# Substitutions in an antibody Fv against a DUF7513 protein

A phenylalanine at the very end of the chain marked this binding site on the DUF7513 domain-containing protein from Halanaeroarchaeum. The sequence used may represent just one domain of that protein.

Target: MTNSFLFGIGFRSKTPSFDPDQEIELMVTGKTDEGYIARVGDSILHIEDAPGGAVDTRIRARVIDFDDETHRGTARYIETIGESSF

Starting antibody Fv: VH: EVQLQQSGGELAKPGASVKMSCKSSGYTSTNNFMHWAKQAAGAGLEWIGYINPDIGIIAYNAAFKGKATLAADKSSSTAYMAAAALTSEDSAVYYCARQLDDGYLYWGQGTTLTVSS VL: DVLMTQAPLTLPVSLGDQASISCRSSQALVYSEGNTYLEWYLQKPGQSPALLIYKASNRFSGVPDRFSGSGSGTDFTLKISRVEAEDLGVYYCFQLQKSPYTFGGGTKLEIK

All structures and binding effects described here were predicted by computation, not measured. HC and LC mark the antibody's heavy and light chains, each numbered sequentially; contact partners without a prefix belong to the target.

Initially, CDR-H2 supplied most contacts. HC I55 and HC I57 lay against a patch around V40, while HC I58 paired its backbone with E25 and leaned on the terminal F86. Each candidate was made from the best design so far, the baseline, and only improvements were kept.

## HC D101->N

This candidate underperformed the baseline by a wide margin in silico. The CDR-H3 aspartate had made no stable contact, yet with the neutral amide the antibody could not be placed reliably. Direct contacts did not explain the loss.

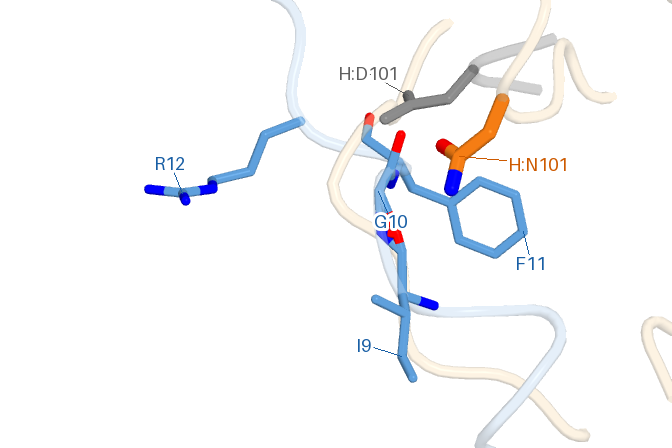
HC D101->N is overlaid on the earlier pose near G10, F11 and R12, with the old side chain gray, the new one orange and target residues blue. Dashes in these pictures mark polar contacts in a single prediction; the text follows the consensus of the predictions, so the two can differ.

## LC Y31->H

The predicted effect was positive, and the substitution entered the baseline. The CDR-L1 tyrosine had lacked a lasting contact, and histidine only grazed D68. However, the antibody shifted: HC I57 left I24, the HC G56 backbone hydrogen-bonded to R58, HC A71 met S85, and HC A72 paired backbones with S85. The benefit probably arose from this repositioning.

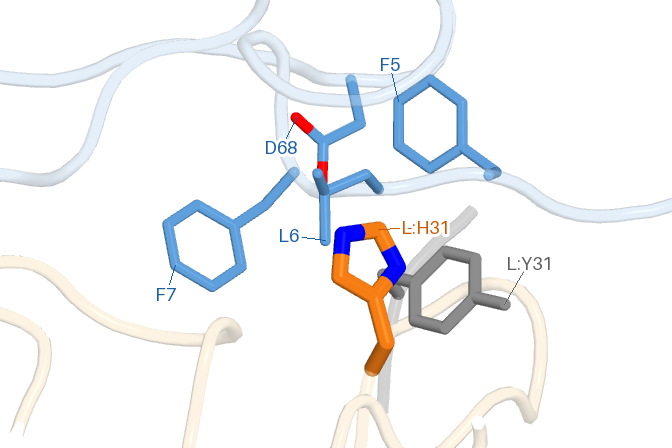
LC Y31->H is shown with target F5, L6, F7 and D68.

## HC N31->D

The predicted effect was neutral, so asparagine stayed. It had brushed F11 and S13 from CDR-H1, whereas aspartate rested against R12 and hydrogen-bonded to S13. HC Q99 also bonded to the F11 backbone. The cost of stripping water from a carboxylate may have offset these additions.

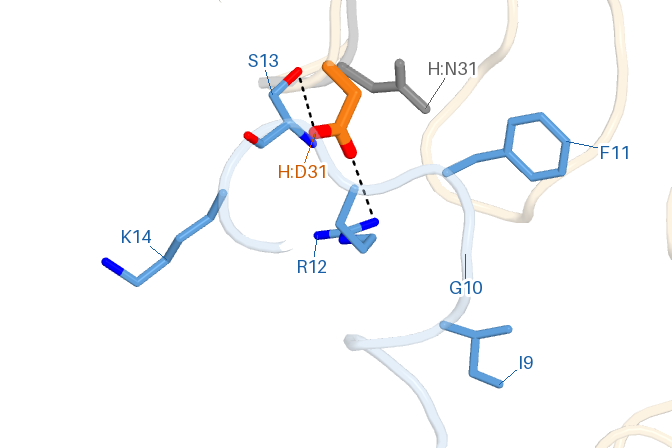
HC N31->D appears beside target F11, R12 and S13.

## HC I58->N

In silico, this candidate underperformed. Asparagine preserved the CDR-H2 backbone pairing with E25 and added a hydrogen bond to R58, but gave up isoleucine's contact with F86. A nonpolar neighbor for that ring apparently mattered more than another polar bond.

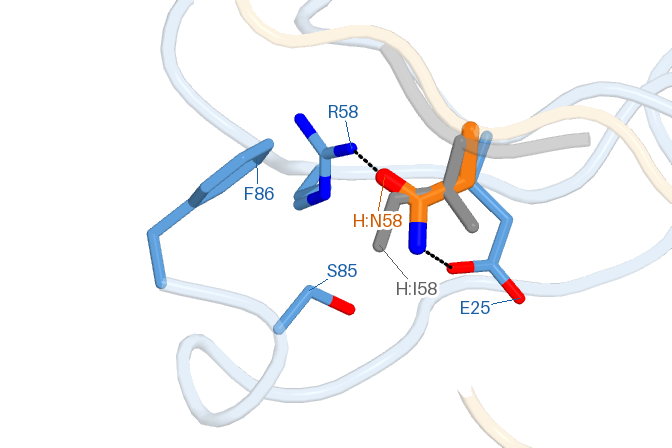
HC I58->N is shown among target E25, R58 and F86.

## HC P53->I

This substitution had a negative predicted effect. Both residues touched F86, but HC A71 and HC A72 lost their hold on S85. Proline restricts the backbone, and may have shaped CDR-H2 so that the neighboring framework could meet the target's tail.

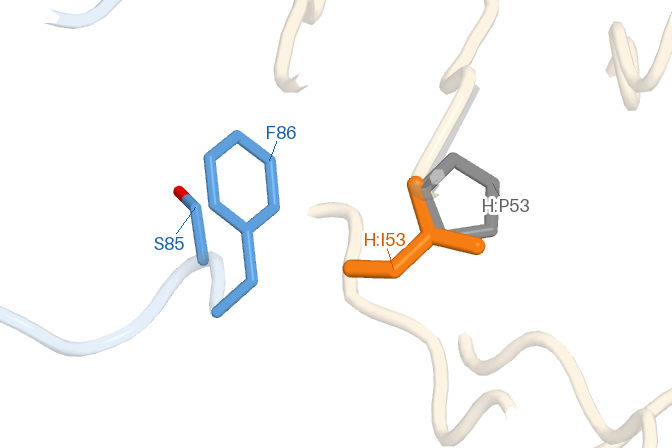
HC P53->I appears with target S85 and F86.

## LC Y101->G

The candidate underperformed the baseline in silico. The CDR-L3 tyrosine had only skimmed I9, and glycine made no persistent contact. The antibody moved, gaining contacts with G41, I24 and I9 while HC N32, HC N52 and HC I55 parted from S13. The ring may have braced the binding loops, which flexible glycine could not do.

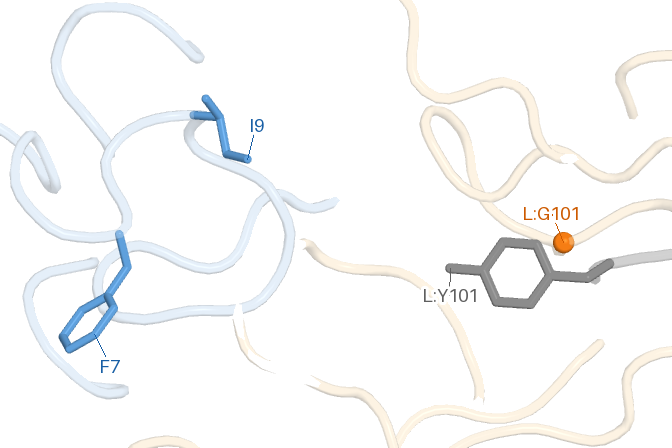
LC Y101->G is shown near target F7 and I9.

## HC D101->P

The predicted effect was negative. Proline reached F7 where aspartate had no regular partner, and HC Y60 paired backbones with E23, but HC N32 lost its bond to S13. The new contacts perhaps failed to repay the loss of charge or the constraint on CDR-H3.

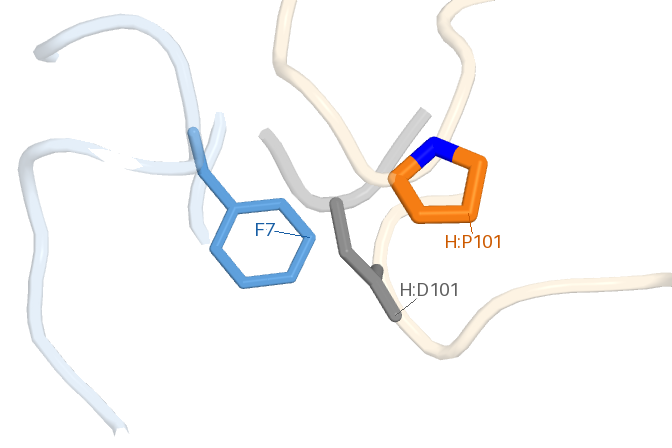
HC D101->P appears beside target F7.

## HC I57->V

This candidate matched the baseline in silico and was not kept. Like isoleucine, valine lay against F18 and V40, suggesting that either branched, nonpolar side chain suited this CDR-H2 position.

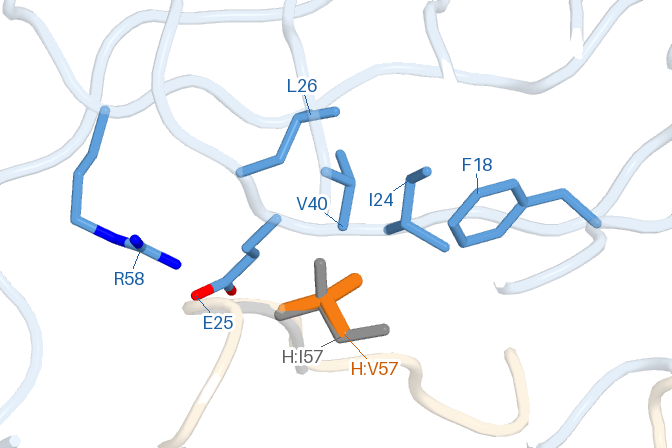
HC I57->V is shown with target F18, I24 and V40.

## HC F33->L

The predicted effect was strongly negative. The CDR-H1 phenylalanine had lightly touched G10 and S13; leucine grazed only G10, and the HC N32 backbone bond to S13 disappeared. So large a penalty at so marginal a contact suggested that the ring supported the loop's shape.

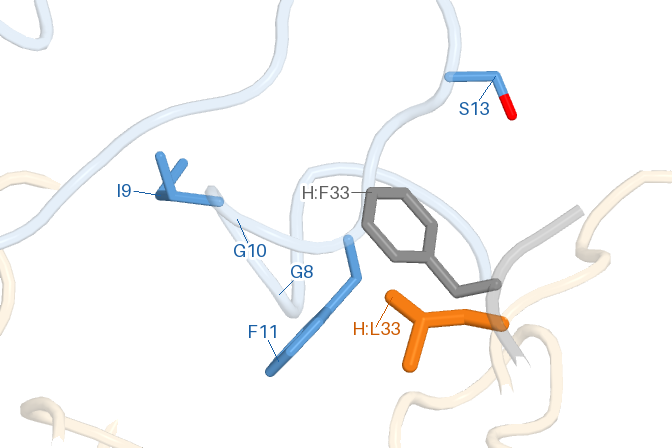
HC F33->L appears near target G10, F11 and S13.

## LC S99->F

This candidate outperformed in silico and became the baseline. Phenylalanine retained serine's backbone hydrogen bond to D19 and its contact with Q22, while also pressing against D19. HC I57 regained I24. The broad CDR-L3 ring plausibly helped by covering more surface, since even polar residues offer carbon atoms for packing.

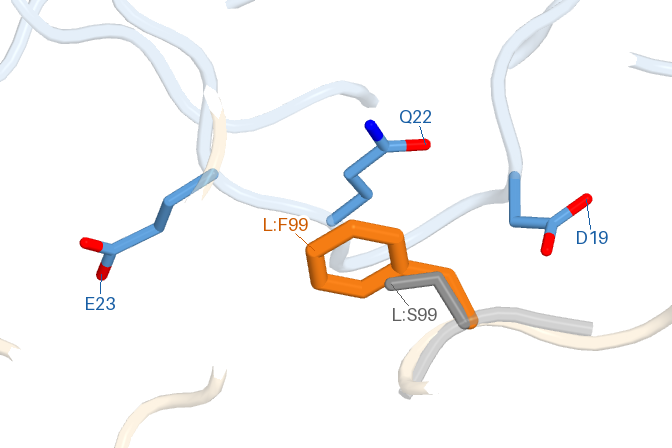
LC S99->F is shown beside target D19, Q22 and E23.

## HC Y50->T

Here the predicted effect was negative. Threonine kept the CDR-H2 tyrosine's contact with F11 but lacked its hydrogen bond to Q22. The antibody shifted, separating HC H35 from F11 and HC N32 from S13. Both side chains carry a hydroxyl, but threonine was probably too short to deliver it to Q22.

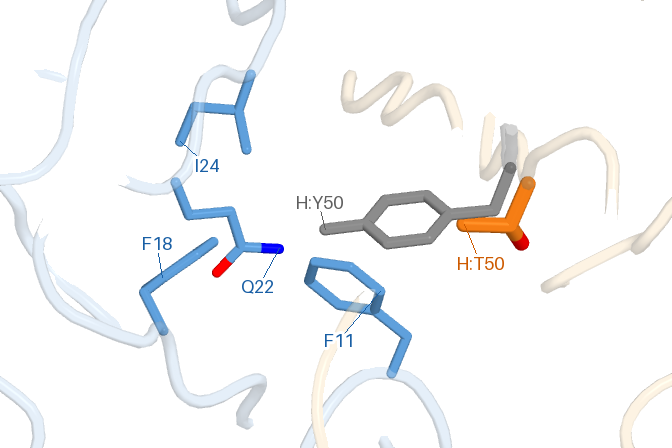
HC Y50->T appears among target F11, F18 and Q22.

## HC D101->R

This candidate underperformed severely in silico. In this baseline, aspartate rested against F7; arginine found no stable partner. The pose changed, breaking hydrogen bonds to S13 and pulling HC I51 off F86. Reversed charge, added bulk or both may have disturbed CDR-H3.

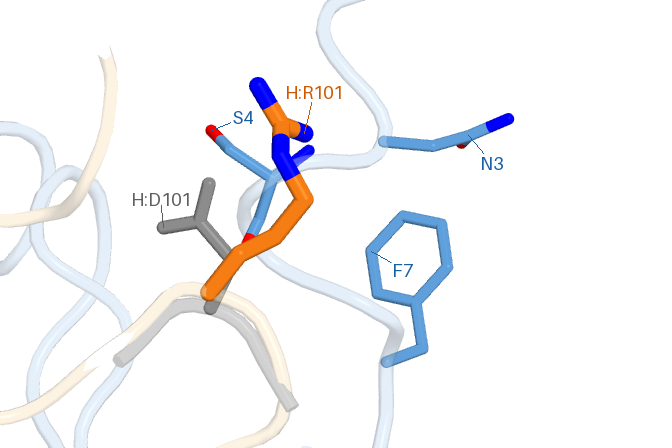
HC D101->R is shown with target N3, S4 and F7.

## HC I55->F

The substitution had a positive predicted effect and was carried forward. Isoleucine had contacted S13, P16 and V40; phenylalanine spanned K14, P16, V40 and G41. HC N32 and HC N52 lost their bonds to S13, and HC I57 left F18. A better fit of the flat CDR-H2 ring over this largely nonpolar patch seemingly outweighed those losses.

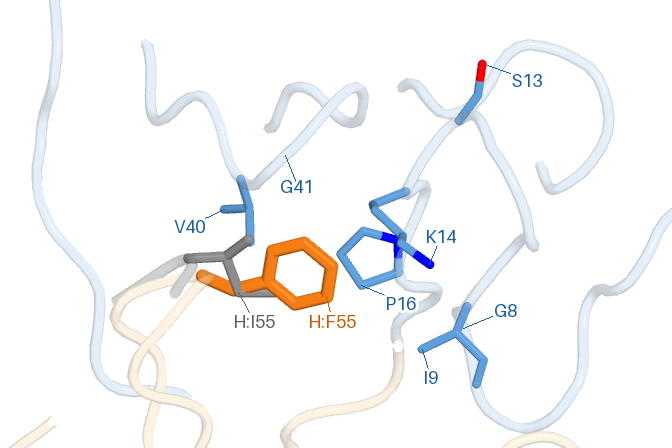
HC I55->F appears with target K14, P16, V40 and G41.

## HC D101->Y

In silico, the candidate underperformed the baseline. Aspartate now lay against F11, whereas tyrosine contacted I9 and G10. Like asparagine, proline and arginine, it removed the negative charge, which suggested a role for the carboxylate even without a salt bridge to the target.

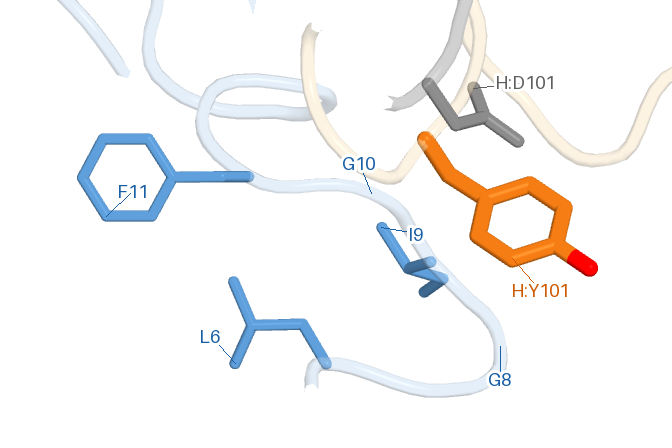
HC D101->Y is shown near target I9, G10 and F11.

## HC G56->E

Predicted binding was essentially unchanged, so glycine remained. Glutamate preserved the CDR-H2 backbone bond to R58 and added contact with F86, but formed no salt bridge with the arginine. The position evidently had room for a side chain without rewarding this one.

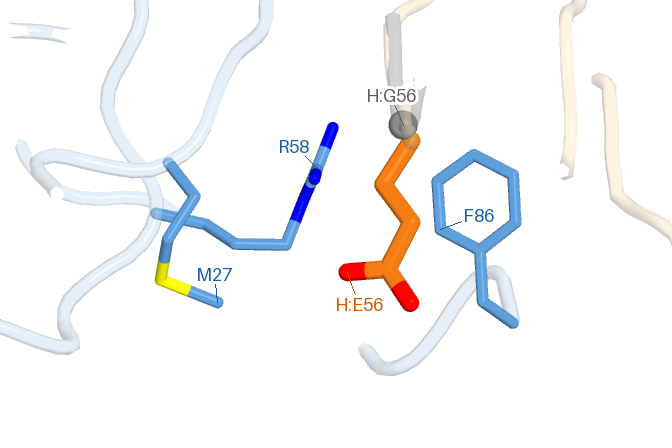
HC G56->E appears beside target M27, R58 and F86.

## LC Y101->F

This candidate performed on a par with the baseline in silico and was set aside. Neither ring engaged the target consistently. Together with the glycine result, this implied that the ring mattered structurally while the hydroxyl was dispensable.

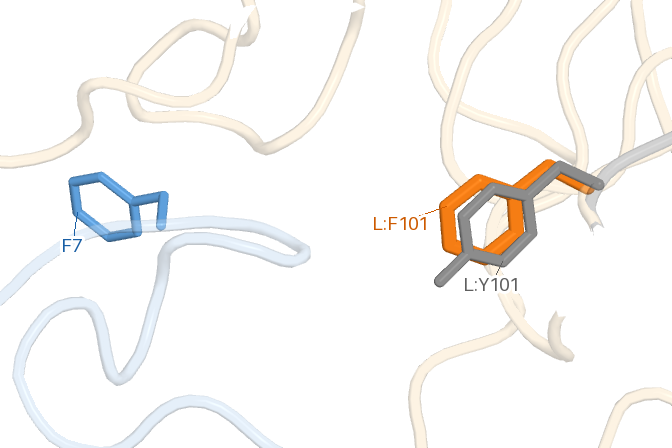
LC Y101->F is shown near target F7.

## HC F33->I

The predicted effect was negative and large. Neither residue held a lasting contact, yet the antibody shifted, losing the HC A71 and HC A72 contacts with S85 and the LC F99 bond to D19. As with leucine, an aliphatic side chain appeared unable to replace the ring's support.

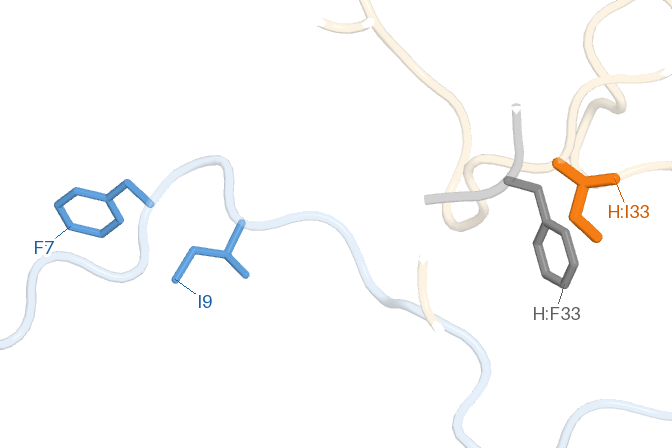
HC F33->I appears with target F7 and I9.

## LC Y31->H / LC S99->F / HC I55->F

The best design combined these three substitutions. It far outperformed the starting Fv in silico, and its interface was predicted with confidence.

Final Fv: VH: EVQLQQSGGELAKPGASVKMSCKSSGYTSTNNFMHWAKQAAGAGLEWIGYINPDFGIIAYNAAFKGKATLAADKSSSTAYMAAAALTSEDSAVYYCARQLDDGYLYWGQGTTLTVSS VL: DVLMTQAPLTLPVSLGDQASISCRSSQALVHSEGNTYLEWYLQKPGQSPALLIYKASNRFSGVPDRFSGSGSGTDFTLKISRVEAEDLGVYYCFQLQKFPYTFGGGTKLEIK

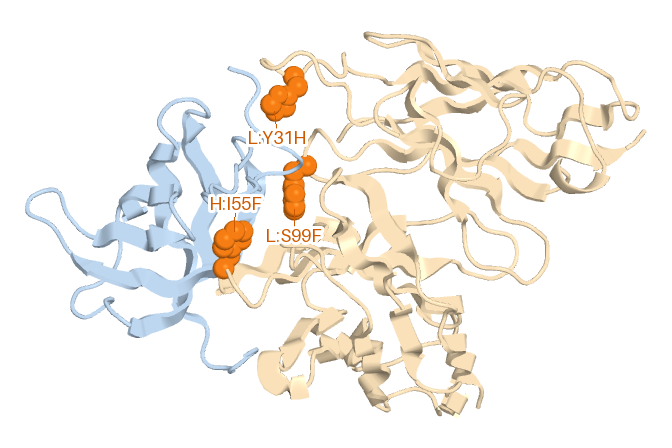
The final complex shows the target in pale blue and the antibody in pale orange, with the substituted side chains as orange spheres.

## What the target wanted from a binder

The predictions favored a largely nonpolar CDR-H2: an aromatic HC F55 over P16 and V40, a branched side chain at HC 57, and HC I51, HC P53 and HC I58 around F86. Backbone hydrogen bonds tied HC I58 to E25, HC G56 to R58 and the HC framework to S85. HC Y50 supplied a long-reaching hydroxyl for Q22, and LC F99 a ring against D19 and Q22.

They also favored residues with little direct contact: histidine at LC 31, phenylalanine at HC 33, aspartate at HC 101 and an aromatic ring at LC 101. The changes to avoid, by these predictions, were replacing HC D101 or HC P53, making HC F33 aliphatic, shortening HC Y50, stripping the ring from LC Y101, and trading nonpolar contact with F86 for a polar bond.